Antibody mutations against a Devosia DUF6894 protein

The surface this antibody covers combines a helix with neighbouring strands, and mixes aromatic and small hydrophobic side chains with acidic ones. It belongs to a DUF6894 domain-containing protein from Devosia.

Target sequence: MPTYYFNVRQVNGTTTNETYAAEFADDEAARQEAGVAIAEMGRDTASLVGAMEFEVVVTTMNGHEIARRWARFVADDYR

Starting antibody Fv: VH: EVQLQESGPSLVKPSQTLSLTCSVTGDPITFYEWSWIRKFPGNKLEYMGYISPIGLTGYHPSLKSRISITRDTSKNQYYLQLNSVTTEDTATYYCARSNFEYWGQGTSVTVSS VL: DIVLTQSPATLSVTPGDSVSLSCRASQSVSDYLHWYQQKSHESPRLLIKYASELASGIPSRFSGSGSGTDFTLSINSVETEDFGMYFCQQTNTRPYTFGGGTKLEIK

Predicted complex (target, then binder):
Amino acid sequence: MPTYYFNVRQVNGTTTNETYAAEFADDEAARQEAGVAIAEMGRDTASLVGAMEFEVVVTTMNGHEIARRWARFVADDYR
Amino acid sequence: EVQLQESGPSLVKPSQTLSLTCSVTGDPITFYEWSWIRKFPGNKLEYMGYISPIGLTGYHPSLKSRISITRDTSKNQYYLQLNSVTTEDTATYYCARSNFEYWGQGTSVTVSS
Amino acid sequence: DIVLTQSPATLSVTPGDSVSLSCRASQSVSDYLHWYQQKSHESPRLLIKYASELASGIPSRFSGSGSGTDFTLSINSVETEDFGMYFCQQTNTRPYTFGGGTKLEIK
């Protein structure tokens, strides 16, 4: 199974950035995983105050970007 | 505030599977990377592996044939399975957020007949 | 794997002494080196992150220095609560690894 690299960037006051390697059957399986990941992260922002951004970039072993998934959530409370 | 607590059996027989749960409160587990670490008798710490914010895992090479880390985001829990245990797996097991500011209290596991 | 070698293995001191603990990496870890204290029956407690940054709530008598392969944890005027195990950890390269520890004990 080919290896893919998932760069996960999260911004919620500070920026975190980490790359994870995983094996998938093909490009479409890897793209689907990135989509599921963004959806799960977004669901969990229900208690958010302020702003949060998630981004997942998927690259092949050759460095080709095959998917980018991202979302931004903002909760502003007013008097 | 983030809190982690390990749970599972304290005694496991050789050749069986060790299964532990880390229950997390305070933050969604999808926001961070989470780790399992163990401490052997003699005060040696071993990083066992992680589960990423996106559910991808990575394992210490010496364990990769028999370790599995999974999660249930709806319960805000992540899990350790260690197959085919021997007495050399006797240790205190910790879950931790991967920035290592937050640790569970640890759970002592003995592998013995 | 990056091997972290801590020395000495045991350090016996009297409260009030100042001490330094060494951690040496088998290859460069840049400044991705962290220090932990662990007392009996407790979880590890983060003391120093990124070689020299004091973790939240940690007394200023603790300090860290170094980069690359050679790192030092210093405790200025050891207090009775400081006795226990001290570990370094690198997070530059996966798998993350810990040093073998230094035991700080009362003389």
């Amino acid at each position: 199974m080919p290896t893919y690299y998932f760069n996960v960037r999260q911004v919620n006051g500070t920026t975190t950035n980490e790359t994870y390697a995983a094996e998938f059957a093909d490009d479409e399986a890897a793209r689907q995983e990135a989509g599921v990941a963004i959806a799960e992260m977004g669901r969990d922002t229900a208690s958010l105050v302020g702003a949060m951004e998630f981004e997942v970039v998927v690259t092949t072993m050759n460095g080709h970007e095959i998917a980018r998934r991202w979302a931004r959530f903002v909760a502003d409370d007013y008097r | 505030e983030v809190q982690l607590q390990e749970s599972g059996p304290s005694l496991v027989k050789p050749s069986q599977t060790l299964s532990l749960t880390c229950s997390v409160t305070g933050d969604p587990i999808t926001f961070y990377e989470w780790s399992w670490i163990r401490k052997f008798p003699g005060n040696k710490l071993e990083y066992m592996g992680y589960i990423s914010p996106i559910g991808l895992t990575g394992y210490h090479p010496s364990l990769k044939s028999r370790i599995s880390i999974t999660r249930d985001t709806s319960k805000n829990q992540y899990y350790l399975q260690l197959n085919s245990v021997t007495t050399e797996d006797t240790a205190t097991y910790y879950c931790a957020r991967s920035n290592f500011e937050y640790w569970g209290q640890g759970t002592s596991v003995t592998v013995s007949s | 794997d990056i091997v972290l070698t801590q020395s000495p293995a045991t350090l016996s001191v009297t409260p009030g002494d100042s001490v330094s603990l060494s951690c040496r990496a088998s290859q460069s870890v840049s400044d991705y080196l962290h220090w932990y204290q662990q007392k009996s029956h407790e979880s590890p407690r983060l003391l120093i992150k990124y070689a020299s940054e004091l973790a939240s709530g940690i007394p200023s008598r603790f300090s860290g220095s170094g980069s690359g392969t050679d790192f030092t944890l210093s405790i200025n005027s050891v207090e009775t609560e400081d006795f226990g195990m001290y570990f370094c950890q690198q997070t530059n390269t996966r798998p993350y690894t810990f040093g073998g520890g230094t035991k700080l004990e009362i003389k």

Numbering runs sequentially along each chain. Every structure and verdict here comes from computation, with no affinity measured. Each variant is compared with the parent sequence, the best design up to that point.

1. Is this binder improved by heavy E33D/L56F? It appears not; predicted binding worsens. In the parent sequence, heavy E33 in CDR-H1 hydrogen-bonds to target Y20, and heavy L56 in CDR-H2 rests against target F6, Y20 and A22. The variant has no reliable placement. Aspartate may be too short, or phenylalanine too bulky.

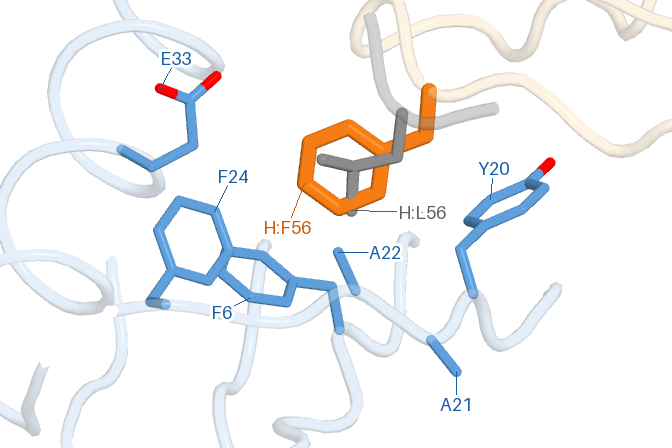
Heavy L56F near target F6, Y20 and A22, with the old side chain gray, the new one orange and target residues blue. Only one of the repeated predictions is pictured each time, with dashes for its possible hydrogen bonds; the description keeps to bonds found in a majority of the models.

2. Should heavy I54M with light Y32N be avoided? No, the pair boosts predicted binding and is carried forward. Heavy I54 in CDR-H2 touches target F6, V8 and A37; methionine keeps these and adds target E33 and V56. Its longer, flexible side chain plausibly fits better between helix and strands. Light position 32 in CDR-L1 makes no lasting contact either way, though its contribution cannot be excluded.

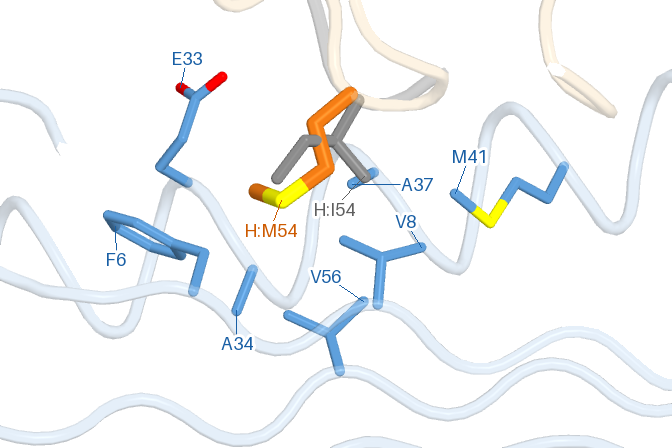
Heavy I54M among target F6, V8, E33, A37 and V56.

3. Is heavy P28Y/Y32N bad news for binding? Yes, modelled binding suffers. Both positions lie in CDR-H1. The new tyrosine keeps proline's contact with target D44 and adds a hydrogen bond to target S47, while heavy position 32 goes from grazing target Q10 and N12 to grazing target T16. These contacts do not explain the loss.

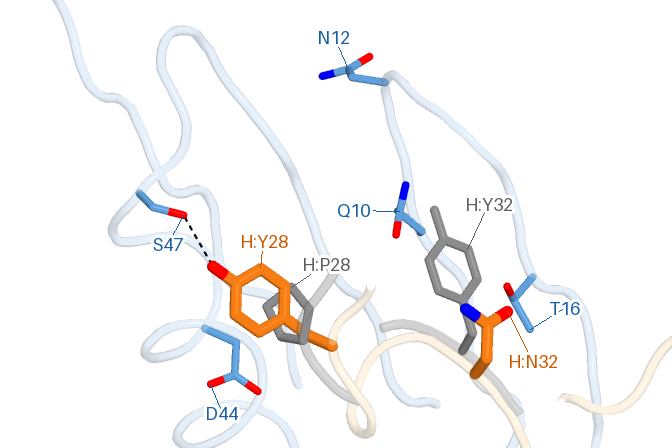
Heavy P28Y/Y32N with target Q10, N12, T16, D44 and S47.

4. Judge the heavy F31Y/S52A variant: does binding drop? Yes, sharply in the prediction, which leaves its position uncertain. Heavy F31 in CDR-H1 nestles against target D44, T45, M52 and F54, with a backbone hydrogen bond to target Q10. Heavy S52 in CDR-H2 adjoins target Y20. Adding a hydroxyl in a partly hydrophobic site could be costly, as could removing serine's.

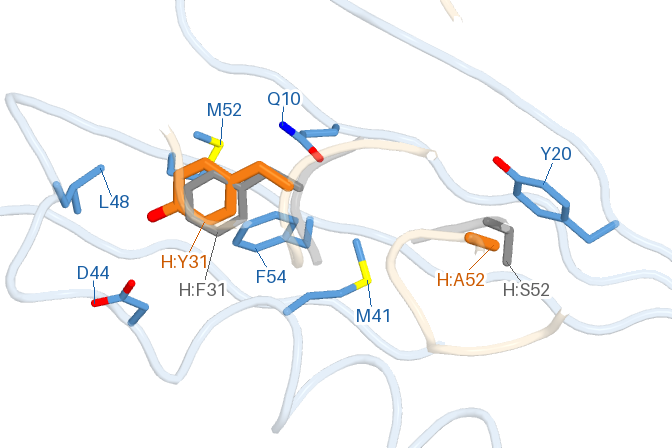
Heavy F31Y/S52A with target Y20, D44, M52 and F54.

5. Would heavy P28K/L56Y hurt how this binder sticks? Yes, it is predicted to hurt badly, and no dependable complex emerges. Heavy P28 meets target D44, and heavy L56 meets target F6 and A22. Lysine might seem a natural partner for aspartate, but it sacrifices proline's rigidity, and tyrosine may crowd the leucine's site.

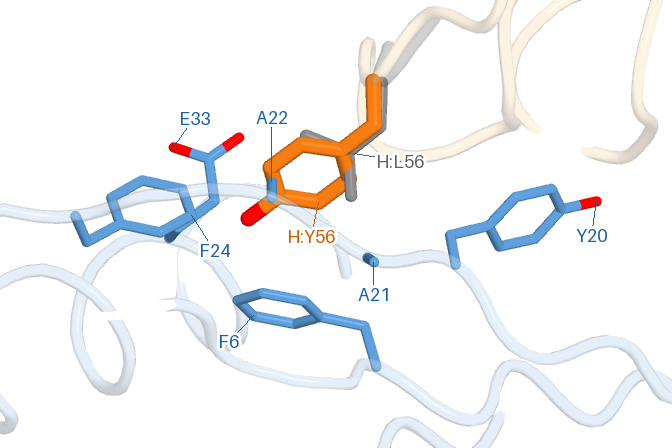
Heavy L56Y laid onto the earlier design's pose, near target F6, A22 and F24.

6. Does heavy P28V with light R94L improve the binder? It appears not; computed binding worsens greatly. Besides replacing the proline beside target D44, this removes the CDR-L3 arginine's salt bridge to target E18, which leucine cannot form. With no trustworthy pose to inspect, the lost charge is only a suspect.

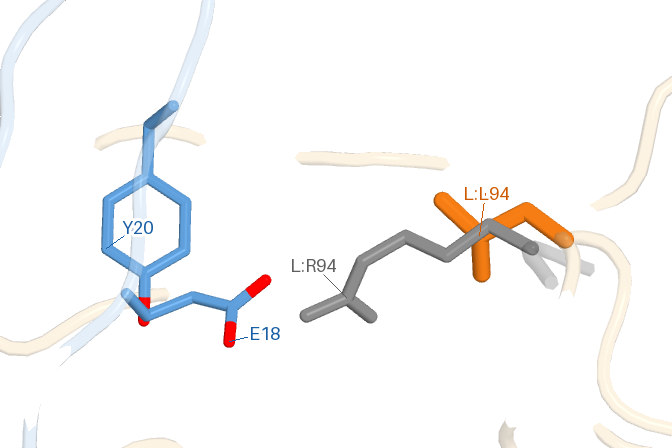
Light R94L laid onto the earlier design's pose, beside target E18 and Y20.

7. Should we avoid heavy Y32D/S52A? Yes, predicted binding falls steeply, and the antibody finds no convincing position. Heavy Y32 only brushes target Q10 and N12, while heavy S52 lies against target Y20. Alanine has now appeared at heavy position 52 in two large losses, suggesting that serine matters, although neither variant isolates it.

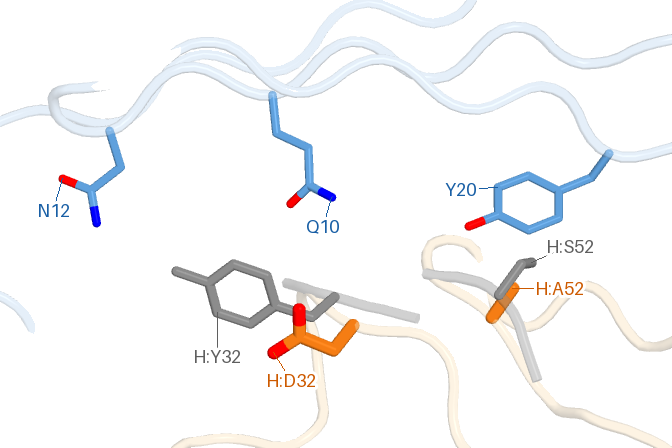
Heavy Y32D/S52A with target Q10, N12 and Y20.

8. Is heavy P28V/L56F bad news? Yes, expected binding suffers. Valine retains the contact with target D44, and phenylalanine extends leucine's reach from target F6 and A22 to target F24 and E33. Heavy F31 also picks up target M41. The extra contact does not account for the result; lost loop rigidity or a strained fit might.

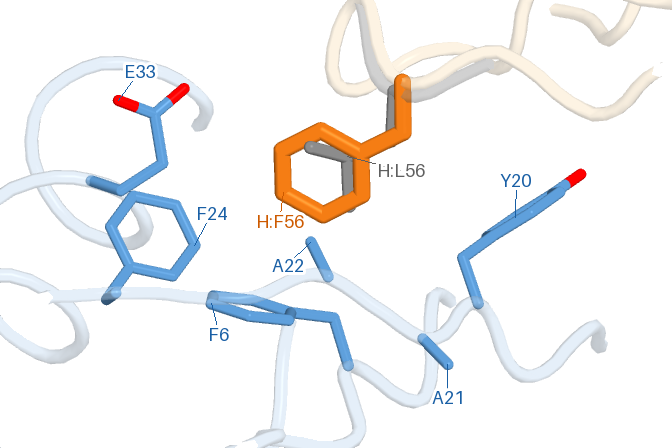
Heavy L56F with target F6, A22, F24 and E33.

9. Consider heavy Y50I/S52V: does binding drop? Yes, the modelled drop is large, with no credible binding geometry. Both original CDR-H2 residues sit against target Y20. The replacements are hydrophobic, but they branch close to the backbone and may fit that flat ring poorly.

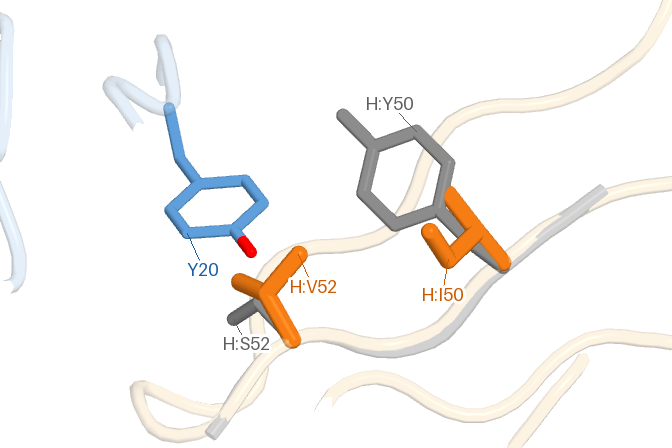
Heavy Y50I/S52V laid onto the earlier design's pose, beside target Y20.

10. Would heavy F31V/Y32R hurt? Yes, it is predicted to hurt severely, and the complex is left unresolved. Valine probably cannot fill the space phenylalanine occupies among target D44, T45, M52 and F54. Arginine meanwhile puts a charge where tyrosine skims target Q10 and N12, so either mutation could be responsible.

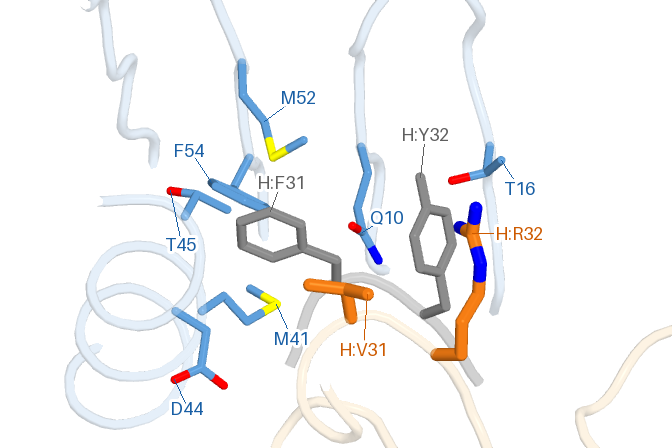
Heavy F31V/Y32R with target Q10, D44, T45, M52 and F54.

11. Is the binder improved by heavy I29L/N99P? It appears so in the prediction, and this becomes the parent sequence. Neither position, in CDR-H1 and CDR-H3 respectively, holds a steady target contact before or after. Elsewhere, heavy T30 gains contact with target E40, and heavy E33 loses its packing against target Y20. A change in loop shape is possible, but the contacts leave the gain unexplained.

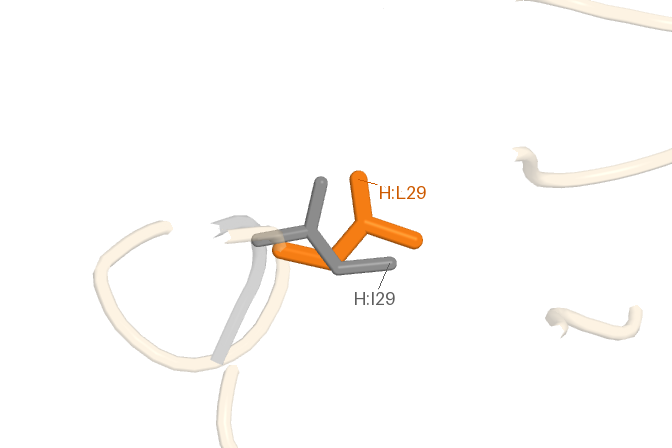
Heavy I29L, with no target residue close enough to draw.

12. Should heavy P28G/Y50N be avoided? Yes, computed binding plunges, and no placement can be trusted. Glycine removes the proline ring beside target D44 and may loosen CDR-H1. Asparagine replaces the aromatic ring beside target Y20 with a small polar group. Both changes give up nonpolar surface.

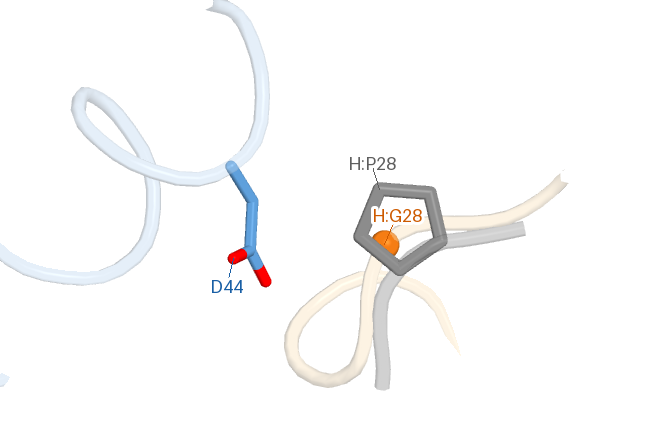
Heavy P28G beside target D44.

13. Is heavy Y50F/S98K bad news for binding? No, good news: predicted binding rises, and both mutations are kept. Phenylalanine preserves the ring against target Y20, so the hydroxyl seems dispensable. In CDR-H3, lysine forms a salt bridge to target E18 where serine had no stable contact. That bridge plausibly helps, even though heavy E33 now brings a like charge near target E18, but neither mutation is tested alone.

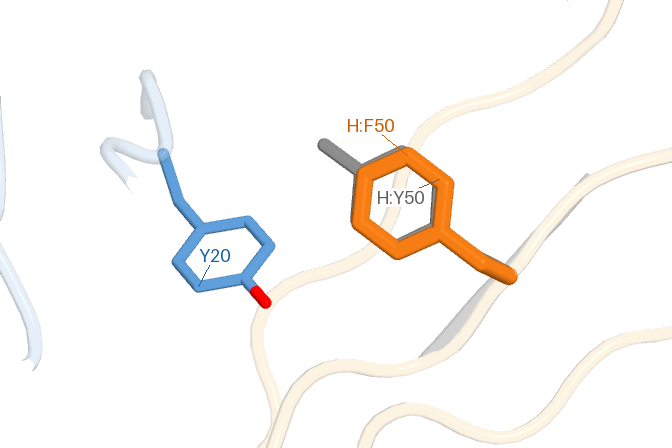
Heavy Y50F beside target Y20.

14. Take heavy F50L/S52L: does binding drop? Yes, predicted binding collapses, without a well-defined pose. Both positions border target Y20 in the parent sequence. One leucine removes an aromatic partner, and the other adds bulk where there may be little room.

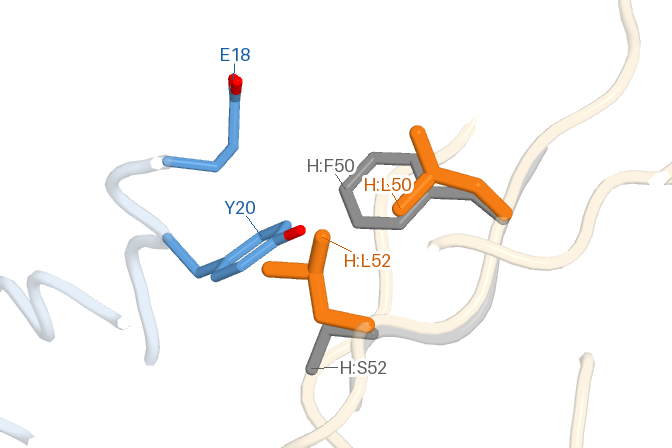
Heavy F50L/S52L laid onto the earlier design's pose, near target E18 and Y20.

15. Would heavy F31L/P53V hurt the interaction? Yes, a large loss is predicted, and the binding arrangement is uncertain. Leucine may inadequately replace the ring among target D44, T45, M52 and F54. Valine displaces the CDR-H2 proline touching target Q10 and Y20, which could alter that loop's turn.

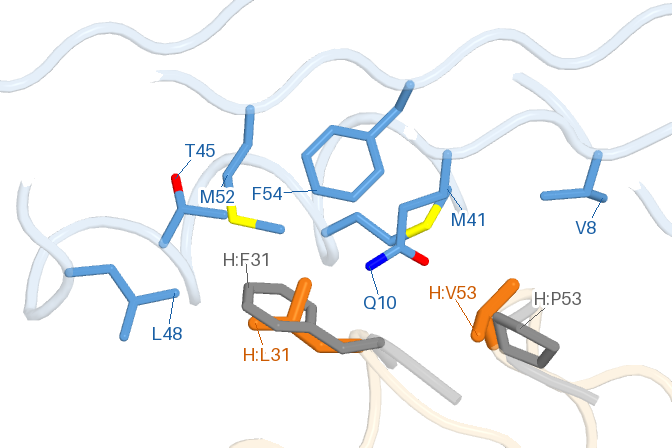
Heavy F31L/P53V with target V8, Q10, T45, M52 and F54.

The best design is variant 13, carrying heavy I29L/Y50F/I54M/S98K/N99P and light Y32N. It is predicted to bind far better than the start, with a confidently modelled interface.

Final sequence: VH: EVQLQESGPSLVKPSQTLSLTCSVTGDPLTFYEWSWIRKFPGNKLEYMGFISPMGLTGYHPSLKSRISITRDTSKNQYYLQLNSVTTEDTATYYCARKPFEYWGQGTSVTVSS VL: DIVLTQSPATLSVTPGDSVSLSCRASQSVSDNLHWYQQKSHESPRLLIKYASELASGIPSRFSGSGSGTDFTLSINSVETEDFGMYFCQQTNTRPYTFGGGTKLEIK

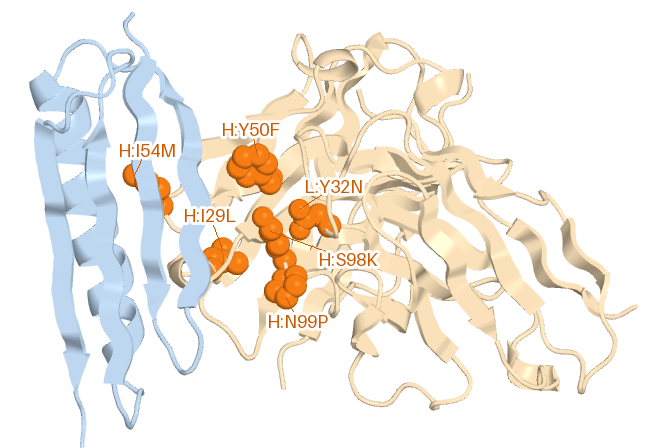
The final complex, with the target pale blue, the binder pale orange and side chains that differ from the start as orange spheres.

So what does this target want? The predictions favor phenylalanine at heavy 31 against target M52 and F54, flexible methionine at heavy 54 between helix and strands, and leucine at heavy 56. Around target Y20, they favor an aromatic ring at heavy 50, serine at heavy 52, proline at heavy 53 and a hydrogen bond from heavy E33.

The acidic residues suit complementary partners: heavy K98 and light R94 for target E18, framework heavy R71 for target E40, and a hydrogen bond from heavy T30 for target D44. Framework heavy T73 also hydrogen-bonds to target R43.

The predictions discourage replacing heavy P28, F31, Y32 or S52, removing the ring at heavy 50, adding one at heavy 56, or losing the charge at light 94. Because every mutation comes paired with another, these remain inferred preferences.